Engineer: The target is a Roadblock/LAMTOR2 domain-containing protein from Spizellomycetales, possibly just one domain of it.

Target sequence: MLKPKVITQVLQQANTAGVHAALLLNPDGSLVSFAGGTEKDAKVLAAVASNVWFGYERYGKPPAANSVEGGEGKEGLRNLILDCEQGKLSITRTSRMLLCLVADERVEWGLLKAKTRTLKEYLEGPLNLVASY

Starting minibinder sequence: MKKEKEKNREYPKFSFEDKLYIEIRYIDPGDPNEVIIRIRIKKKKKKKKDKFYKIISKLAQIFLEPDPEEIEEKIKEILKLL

Modelled complex:
């Protein structure tokens, strides 16, 4: 059972090697928890992450032809990295929420994806036990 | 820091007036569910970090508005922020 403080502490573990914020957000873009930076910045980034994730999933993917891939272990968007000159966002789904890591533009996307996956896997079990959805 | 070796993979690109480039790249060929969206501005001087969030928010709206006329208007708004 995860207390809000424990979630924040877990998120904070990702804030190394150029990663300076980690966010957990609901599908509607509302912020559940964050570590790093201010709450104001975290709320803006949560809205951006949500918009980019669902915008790509709904309109950015090729037509449904890719859904015929058999479906085994493939359920939809798994990872999205937004790579800008000003910084990077790495977004993945954990439980029924989104997890977003915010990094400097110099962080390699492979490392950022790996850090995001590690944090997702650590959080996935505990978050699935919470019925807040 | 090691350079990533990039495979020759065709992927969608968007270009507007040779100034704004949006590139969608699949991490693994043929898998649209693991994606990198790269956004580059060819002639834009870099701005303070707070403009990063505003630009990203506007670009995200492109993926929410499939109407071609709305997409063009959103792109014009982004270019004004630069």
């Amino acid at each position: 059972m995860l207390k809000p403080k424990v979630i924040t502490q877990v998120l904070q573990q990702a804030n190394t090697a150029g990663v300076h914020a980690a966010l957990l957000l609901n599908p509607d873009g509302s912020l559940v928890s964050f570590a790093g930076g201010t709450e104001k910045d975290a709320k803006v980034l949560a809205a951006v992450a949500s918009n980019v994730w669902f915008g790509y999933e709904r309109y950015g993917k090729p037509p449904a032809a890719n859904s015929v891939e058999g479906g085994e272990g493939k359920e939809g968007l798994r990872n999205l990295i937004l790579d800008c000159e000003q910084g990077k966002l790495s977004i993945t789904r954990t439980s029924r929420m989104l997890l977003c890591l915010v990094a400097d533009e110099r962080v390699e996307w492979g490392l950022l994806k790996a850090k995001t996956r590690t944090l997702k896997e650590y959080l996935e079990g505990p978050l699935n036990l919470v019925a807040s959805y | 820091m090691k350079k990533e070796k990039e495979k020759n993979r065709e992927y969608p690109k968007f270009s507007f007036e040779d100034k704004l480039y949006i590139e969608i790249r699949y991490i693994d060929p043929g898998d649209p569910n693991e994606v990198i969206i790269r956004i580059r501005i060819k002639k834009k001087k870099k701005k303070k970090k707070d403009k990063f969030y505003k630009i990203i928010s506007k670009l995200a709206q492109i993926f929410l508005e499939p109407d071609p006329e709305e997409i063009e208007e959103k792109i014009k708004e982004i270019l004004k922020l630069l």

Analyst: The structures and binding effects here are all computed estimates, which only experiments could confirm.

Engineer: The first variant is E4V+F63V. The binder's E4 lies in a loop with no steady target contact, while its helix residue F63 rests against the target's G55, Y56 and G60.

Analyst: Predicted binding is unchanged. Neither valine holds a contact with the target, so the ring's packing seems dispensable, though the substitutions are not tested separately. The starting design remains the running best.

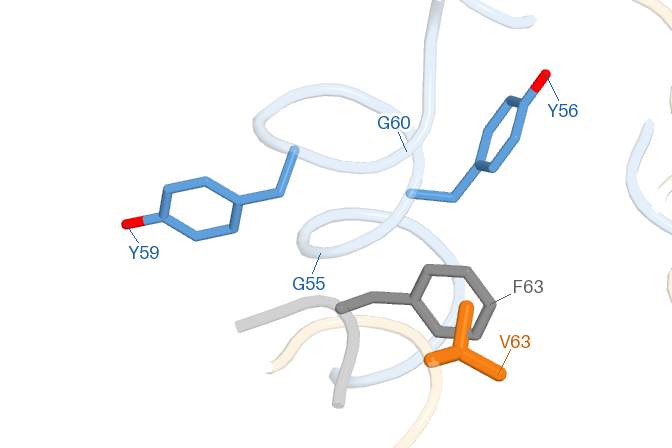
F63V beside the target's G55, Y56, Y59 and G60, with the old side chain gray, the new one orange and target residues blue. Each close-up shows one of several predicted models, with close polar atoms joined by dashes; the text goes by what most predictions agree on, which may be fewer bonds.

Engineer: What about I37T+F52L? I37, in the binder's third strand, packs against the target's Y56, L80 and L82 and forms backbone hydrogen bonds with I81 and D83. F52, in the binder's helix, touches the target's C84, Q86 and G87.

Analyst: This is a far poorer predicted binder, and the model cannot place it on the target with confidence. A small polar threonine probably suits that hydrophobic patch badly, but losing the ring at 52 may also contribute.

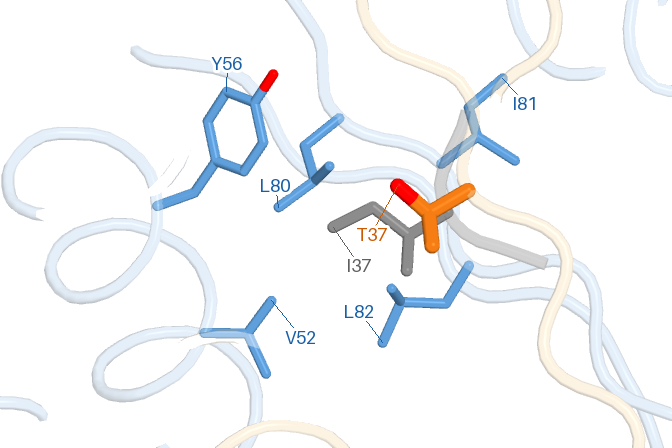
I37T with the target's V52, Y56, L80, I81 and L82.

Engineer: R9E reverses a charge in a binder loop, where the arginine has no lasting contact with the target.

Analyst: The prediction stays about level. The glutamate also stays clear of the target, which probably explains why the charge matters so little.

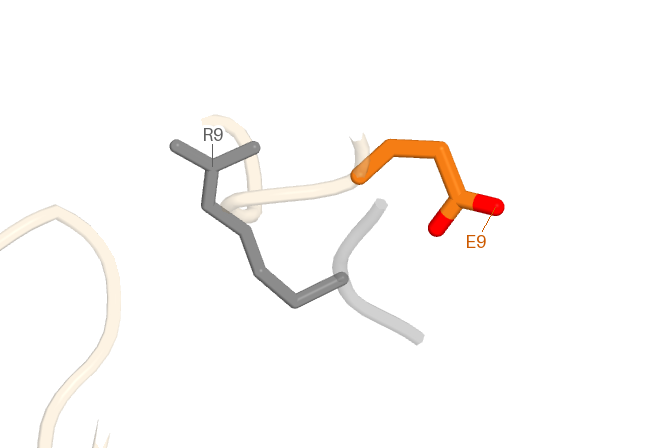
R9E, with the old binder laid onto the new pose and no target residue near enough to draw.

Engineer: And E4D+I41W? The binder's E4 is off the interface, and I41, in its third strand, only grazes the target's E85.

Analyst: By the model, it is about as likely to bind. D4 makes no steady contact and W41 packs against the target's Q86, while the binder's R38 loses its salt bridge to the target's D83. Gains and losses may cancel, and the starting design stays.

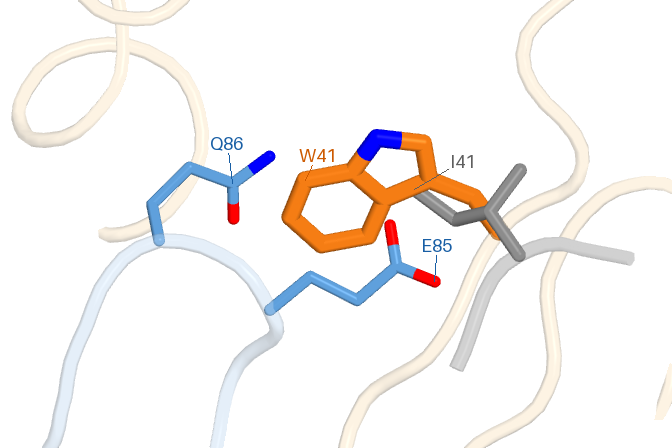
I41W next to the target's E85 and Q86.

Engineer: Y53W changes a binder helix residue that lies against the target's V44 and L45.

Analyst: Predicted binding is improved, and this becomes the running best. W53 gives up V44 but keeps L45 and reaches the target's L82, C84, G87 and L89. The larger ring probably fills a hydrophobic hollow between the target's helix and strands more completely. The binder's I41 also gains a backbone hydrogen bond to the target's E85.

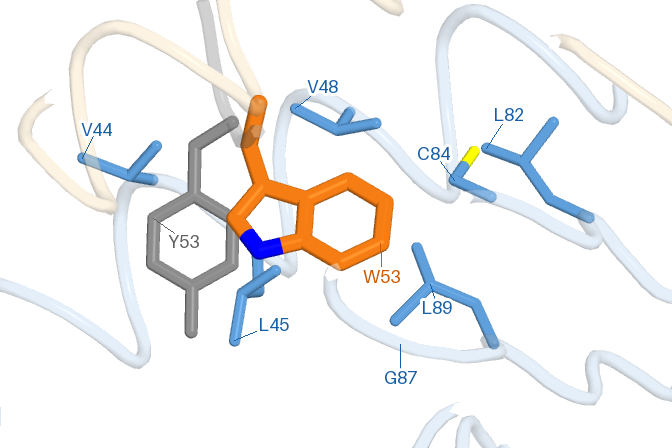
Y53W among the target's V44, L45, V48, L82, C84, G87 and L89.

Engineer: With W53 in place, consider I36V+D50R. The binder's strand residue I36 touches the target's I81 and W109, and its helix residue D50 touches the target's V44.

Analyst: That gives a better predicted binder, so both substitutions join the running best. V36 keeps the same partners. R50 packs along the target's K40, D41 and V44 and forms a salt bridge with D41. Replacing a negative charge with a positive one near that aspartate is a plausible explanation, although neither substitution is tested alone.

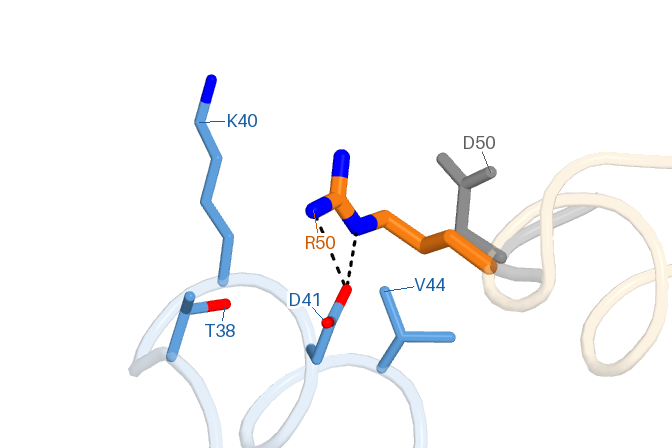
D50R with the target's T38, K40, D41 and V44.

Engineer: How does R25N+E65K fare? R25, in the binder's second strand, lies on the target's W109. The binder's loop residue E65 touches and hydrogen-bonds to the target's Y59.

Analyst: It is much less likely to bind, by the model. N25 no longer holds W109, and K65 touches Y59 without the hydrogen bond. The binder's I24 also leaves the target's Y56, and its I27 and D28 lose the target's K113. Either substitution could be responsible, since each removes an interaction.

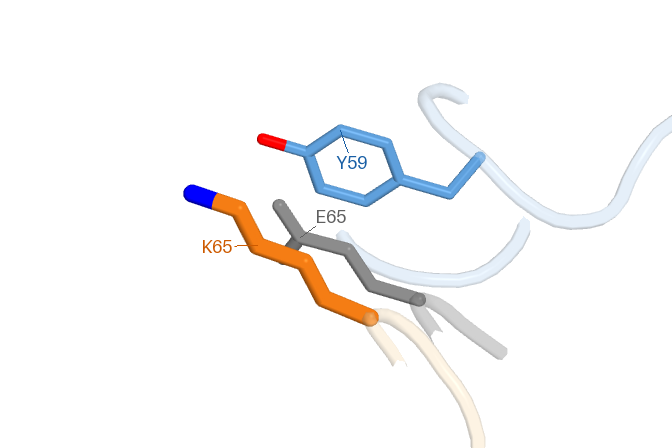
E65K beside the target's Y59.

Engineer: E17D shortens an acidic side chain in a binder loop that has no steady contact with the target.

Analyst: There is no real change in predicted binding. D17 keeps the charge and also stays off the target, so the running best stands.

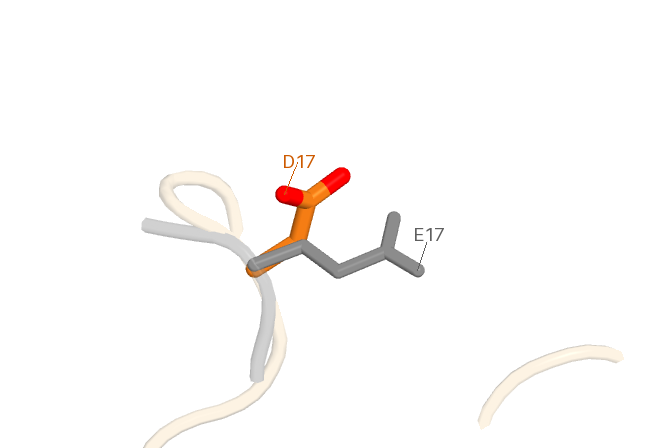
E17D, with no target residue close enough to be drawn.

Engineer: What happens with F52S? In the running best, this binder phenylalanine packs against the target's C84 and Q86.

Analyst: Predicted binding is reduced. S52 hydrogen-bonds to the target's Q86 but gives up the ring's packing. One polar bond, probably competing with water, seems a poor exchange for that covered surface.

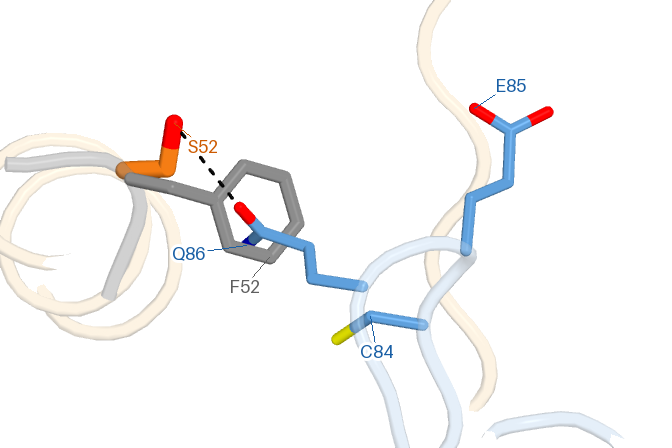
F52S near the target's C84, E85 and Q86.

Engineer: W53L puts leucine where the binder's tryptophan touches the target's L45, L82, C84, G87 and L89.

Analyst: The variant is a poorer predicted binder. L53 retains only L45. Tyrosine and leucine both trail tryptophan here, which suggests that the hollow needs a broad side chain as well as a hydrophobic one.

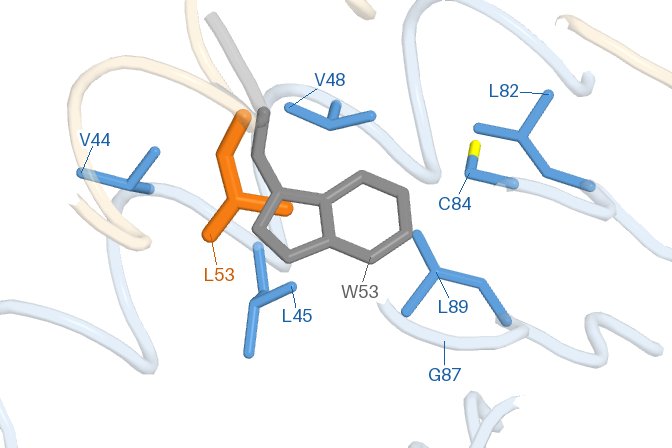
W53L among the target's V44, L45, V48, L82, C84, G87 and L89.

Engineer: And I37R? The binder's isoleucine now sits on the target's L80 and L82, with its backbone paired to I81 and D83.

Analyst: Predicted binding falls sharply. The backbone pairing survives, but R37 loses both leucines and instead touches and hydrogen-bonds to the target's Y56. Some contacts of the binder's I24, R25 and I27 disappear too. Together with the threonine variant, this suggests that the position needs a nonpolar side chain and that strand pairing alone is insufficient.

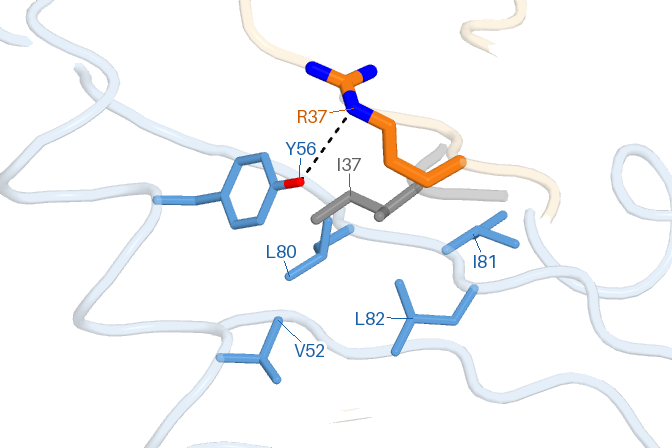
I37R with the target's V52, Y56, L80, I81 and L82.

Engineer: Take Y26L+Q61R. The binder's strand residue Y26 only brushes the target's Y56 and P62. Its helix residue Q61 touches and hydrogen-bonds to the target's N51.

Analyst: By the model, this one is far less likely to bind. L26 still skims Y56, while R61 keeps the bond to N51 and adds the target's G55. Those local changes do not explain so large a drop. The binder's I24, R25 and I27 again lose their partners, perhaps because that segment shifts, but I cannot assign this to either substitution.

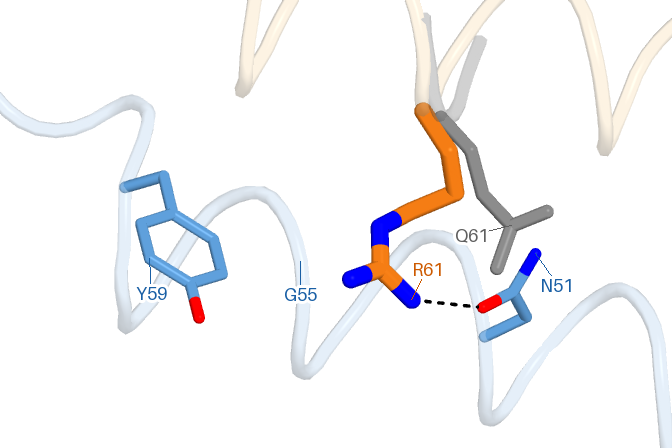
Q61R beside the target's N51, G55 and Y59.

Engineer: What about I39W+I56V? The binder's strand residue I39 packs on the target's L82 and pairs with the backbone of D83. Its helix residue I56 touches the target's L82 and C84.

Analyst: Predicted binding is reduced. W39 keeps its contacts and adds C84, while V56 leaves both its partners for the target's V48. The bulky tryptophan may crowd the place where the binder's strand and helix meet the target, though this pair cannot establish that.

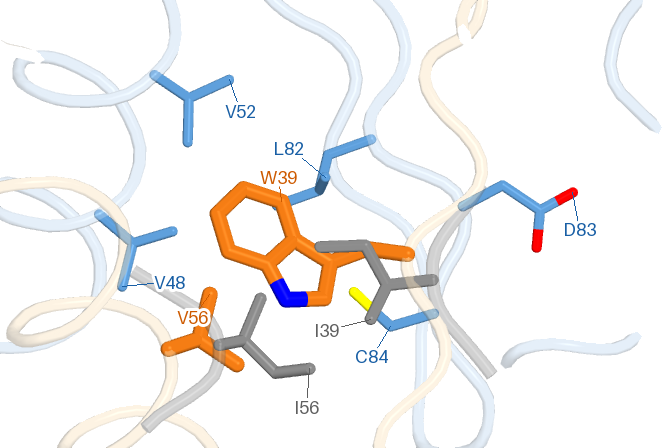
I39W+I56V with the target's V48, V52, L82, D83 and C84.

Engineer: I39W+A60V combines the same strand substitution with one at the binder's helix residue A60, which barely reaches the target's V52.

Analyst: It too is a poorer predicted binder. W39 keeps L82 and the backbone pairing, and V60 packs against the target's N51 and V52. In both W39 variants, the binder's R50 loses the target's V44 and its D28 loses a salt bridge to the target's K113. That makes tryptophan the likelier cause, although it is never tested alone.

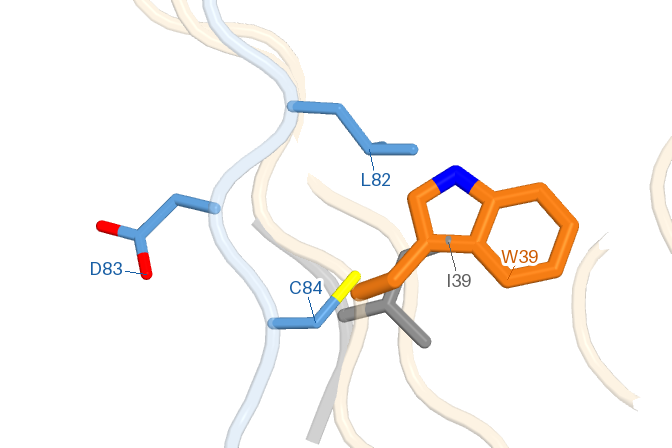
I39W next to the target's L82, D83 and C84.

Engineer: I56M makes the binder side chain that touches the target's L82 and C84 longer and more flexible.

Analyst: The model rates binding about the same. M56 keeps C84 but loses L82, and the binder's I39 picks up C84. Neighboring hydrophobic residues seem able to redistribute the packing, and the running best keeps its isoleucine.

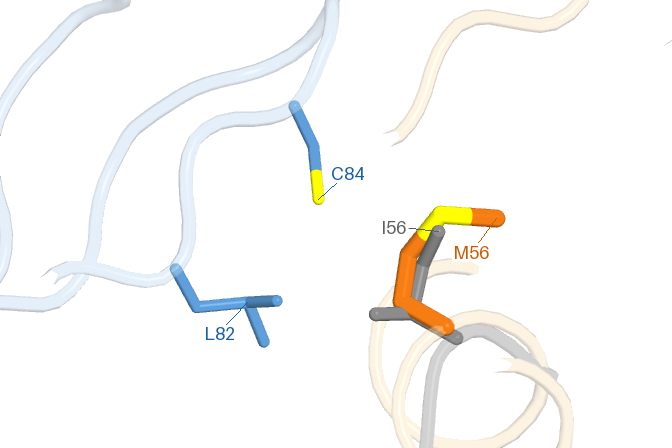
I56M against the target's L82 and C84.

Engineer: And K54H+Q61M, both in the binder's helix? K54 leans on the target's V44, and Q61 has its packing and hydrogen bond with the target's N51.

Analyst: Predicted binding is essentially unchanged, so neither is kept. H54 still touches V44. M61 loses the hydrogen bond but packs against the target's N51 and G55. Neither the lysine's charge nor that bond appears essential.

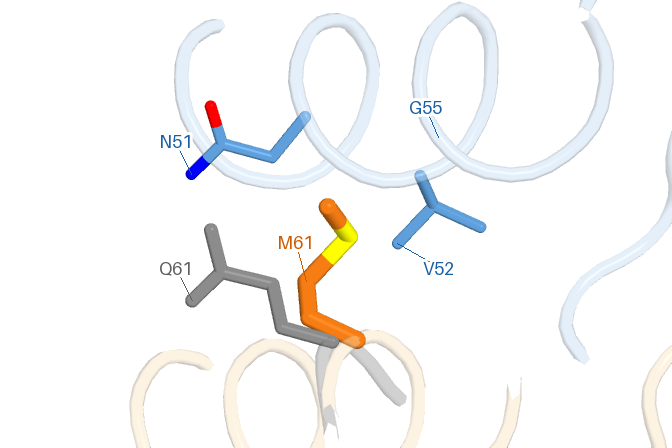
Q61M with the target's N51, V52 and G55.

Engineer: Consider K47L+I56V. K47, in the loop before the binder's helix, hardly touches the target's Q86, while I56 rests on the target's L82 and C84.

Analyst: This variant is more likely to bind, by the model, and becomes the running best. L47 forms a backbone hydrogen bond to Q86, and V56 keeps both partners this time. The bond does not use leucine's side chain, so the loop may simply settle closer, but the credit belongs to the pair. Valine's success here also strengthens the suspicion that W39 caused the earlier drop.

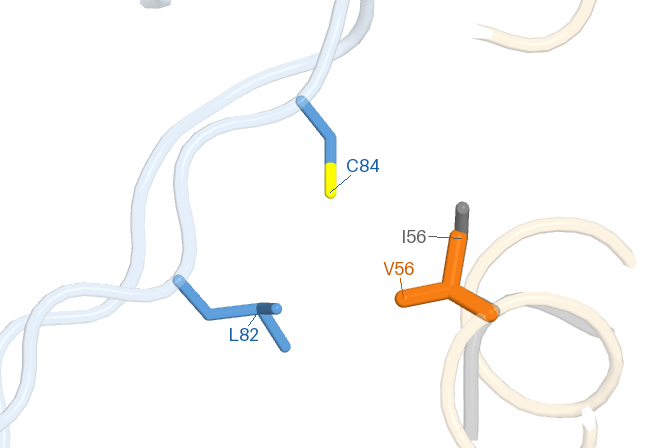
I56V against the target's L82 and C84.

Engineer: How about I41F+S57G? The binder's I41 has a backbone hydrogen bond to the target's E85. Its helix residue S57 touches the target's V48 and hydrogen-bonds to N51.

Analyst: It is neither a better nor a poorer predicted binder. F41 and G57 lose those bonds and only skim E85 and V48. The binder's K43 gains a salt bridge to the target's E85, which may compensate. The running best stays.

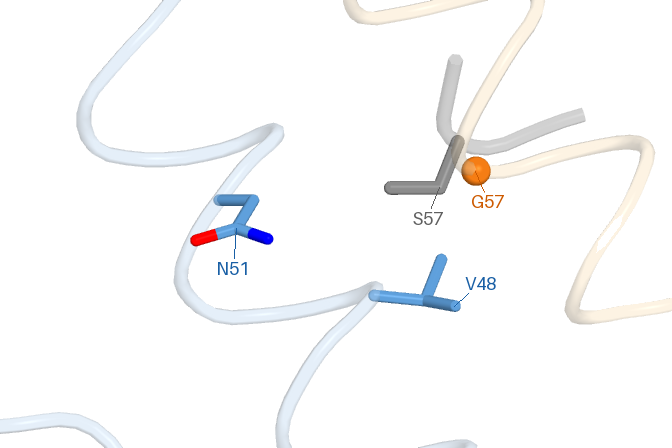
S57G near the target's V48 and N51.

Engineer: Which design comes out best overall?

Analyst: The one carrying I36V+K47L+D50R+Y53W+I56V. It is a far better predicted binder than the start, with a confidently modelled interface.

Final sequence: MKKEKEKNREYPKFSFEDKLYIEIRYIDPGDPNEVVIRIRIKKKKKLKKRKFWKIVSKLAQIFLEPDPEEIEEKIKEILKLL

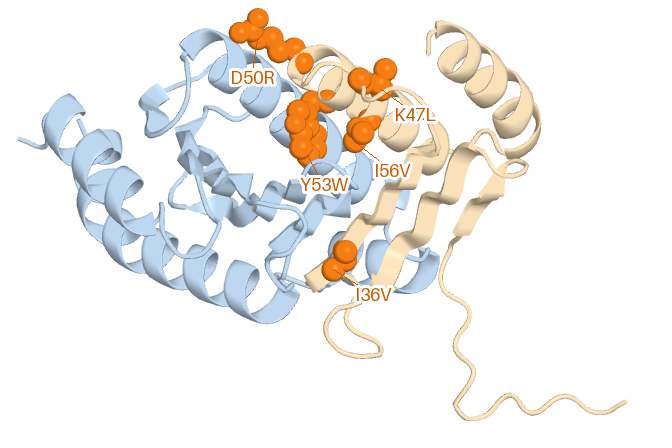
The whole final complex, with the target pale blue, the binder pale orange and side chains that differ from the start as orange spheres.

Engineer: So what does this target want from a binder?

Analyst: The predictions favor a binder strand, here spanning roughly 33 to 41, whose backbone pairs with the target from R78 to E85, beside a helix that covers the adjoining hydrophobic surface. On the binder, they favor isoleucine at 37 over the target's L80 and L82, tryptophan at 53 reaching from L45 to L89, and phenylalanine at 52 against C84 and Q86. Moderate aliphatic side chains suit 36, 39 and 56.

Around that core, they favor arginine at binder position 50 facing the target's D41, and leucine at 47, though each arrives with a second substitution. Keeping the binder's R25, Y26, Q61 and E65 is prudent, since paired changes there sharply reduce predicted binding.

They disfavor polar or charged residues at 37, serine at 52, a smaller side chain at 53 and probably tryptophan at 39. The substitutions tried at distant loop positions 4, 9 and 17 bring no predicted gain.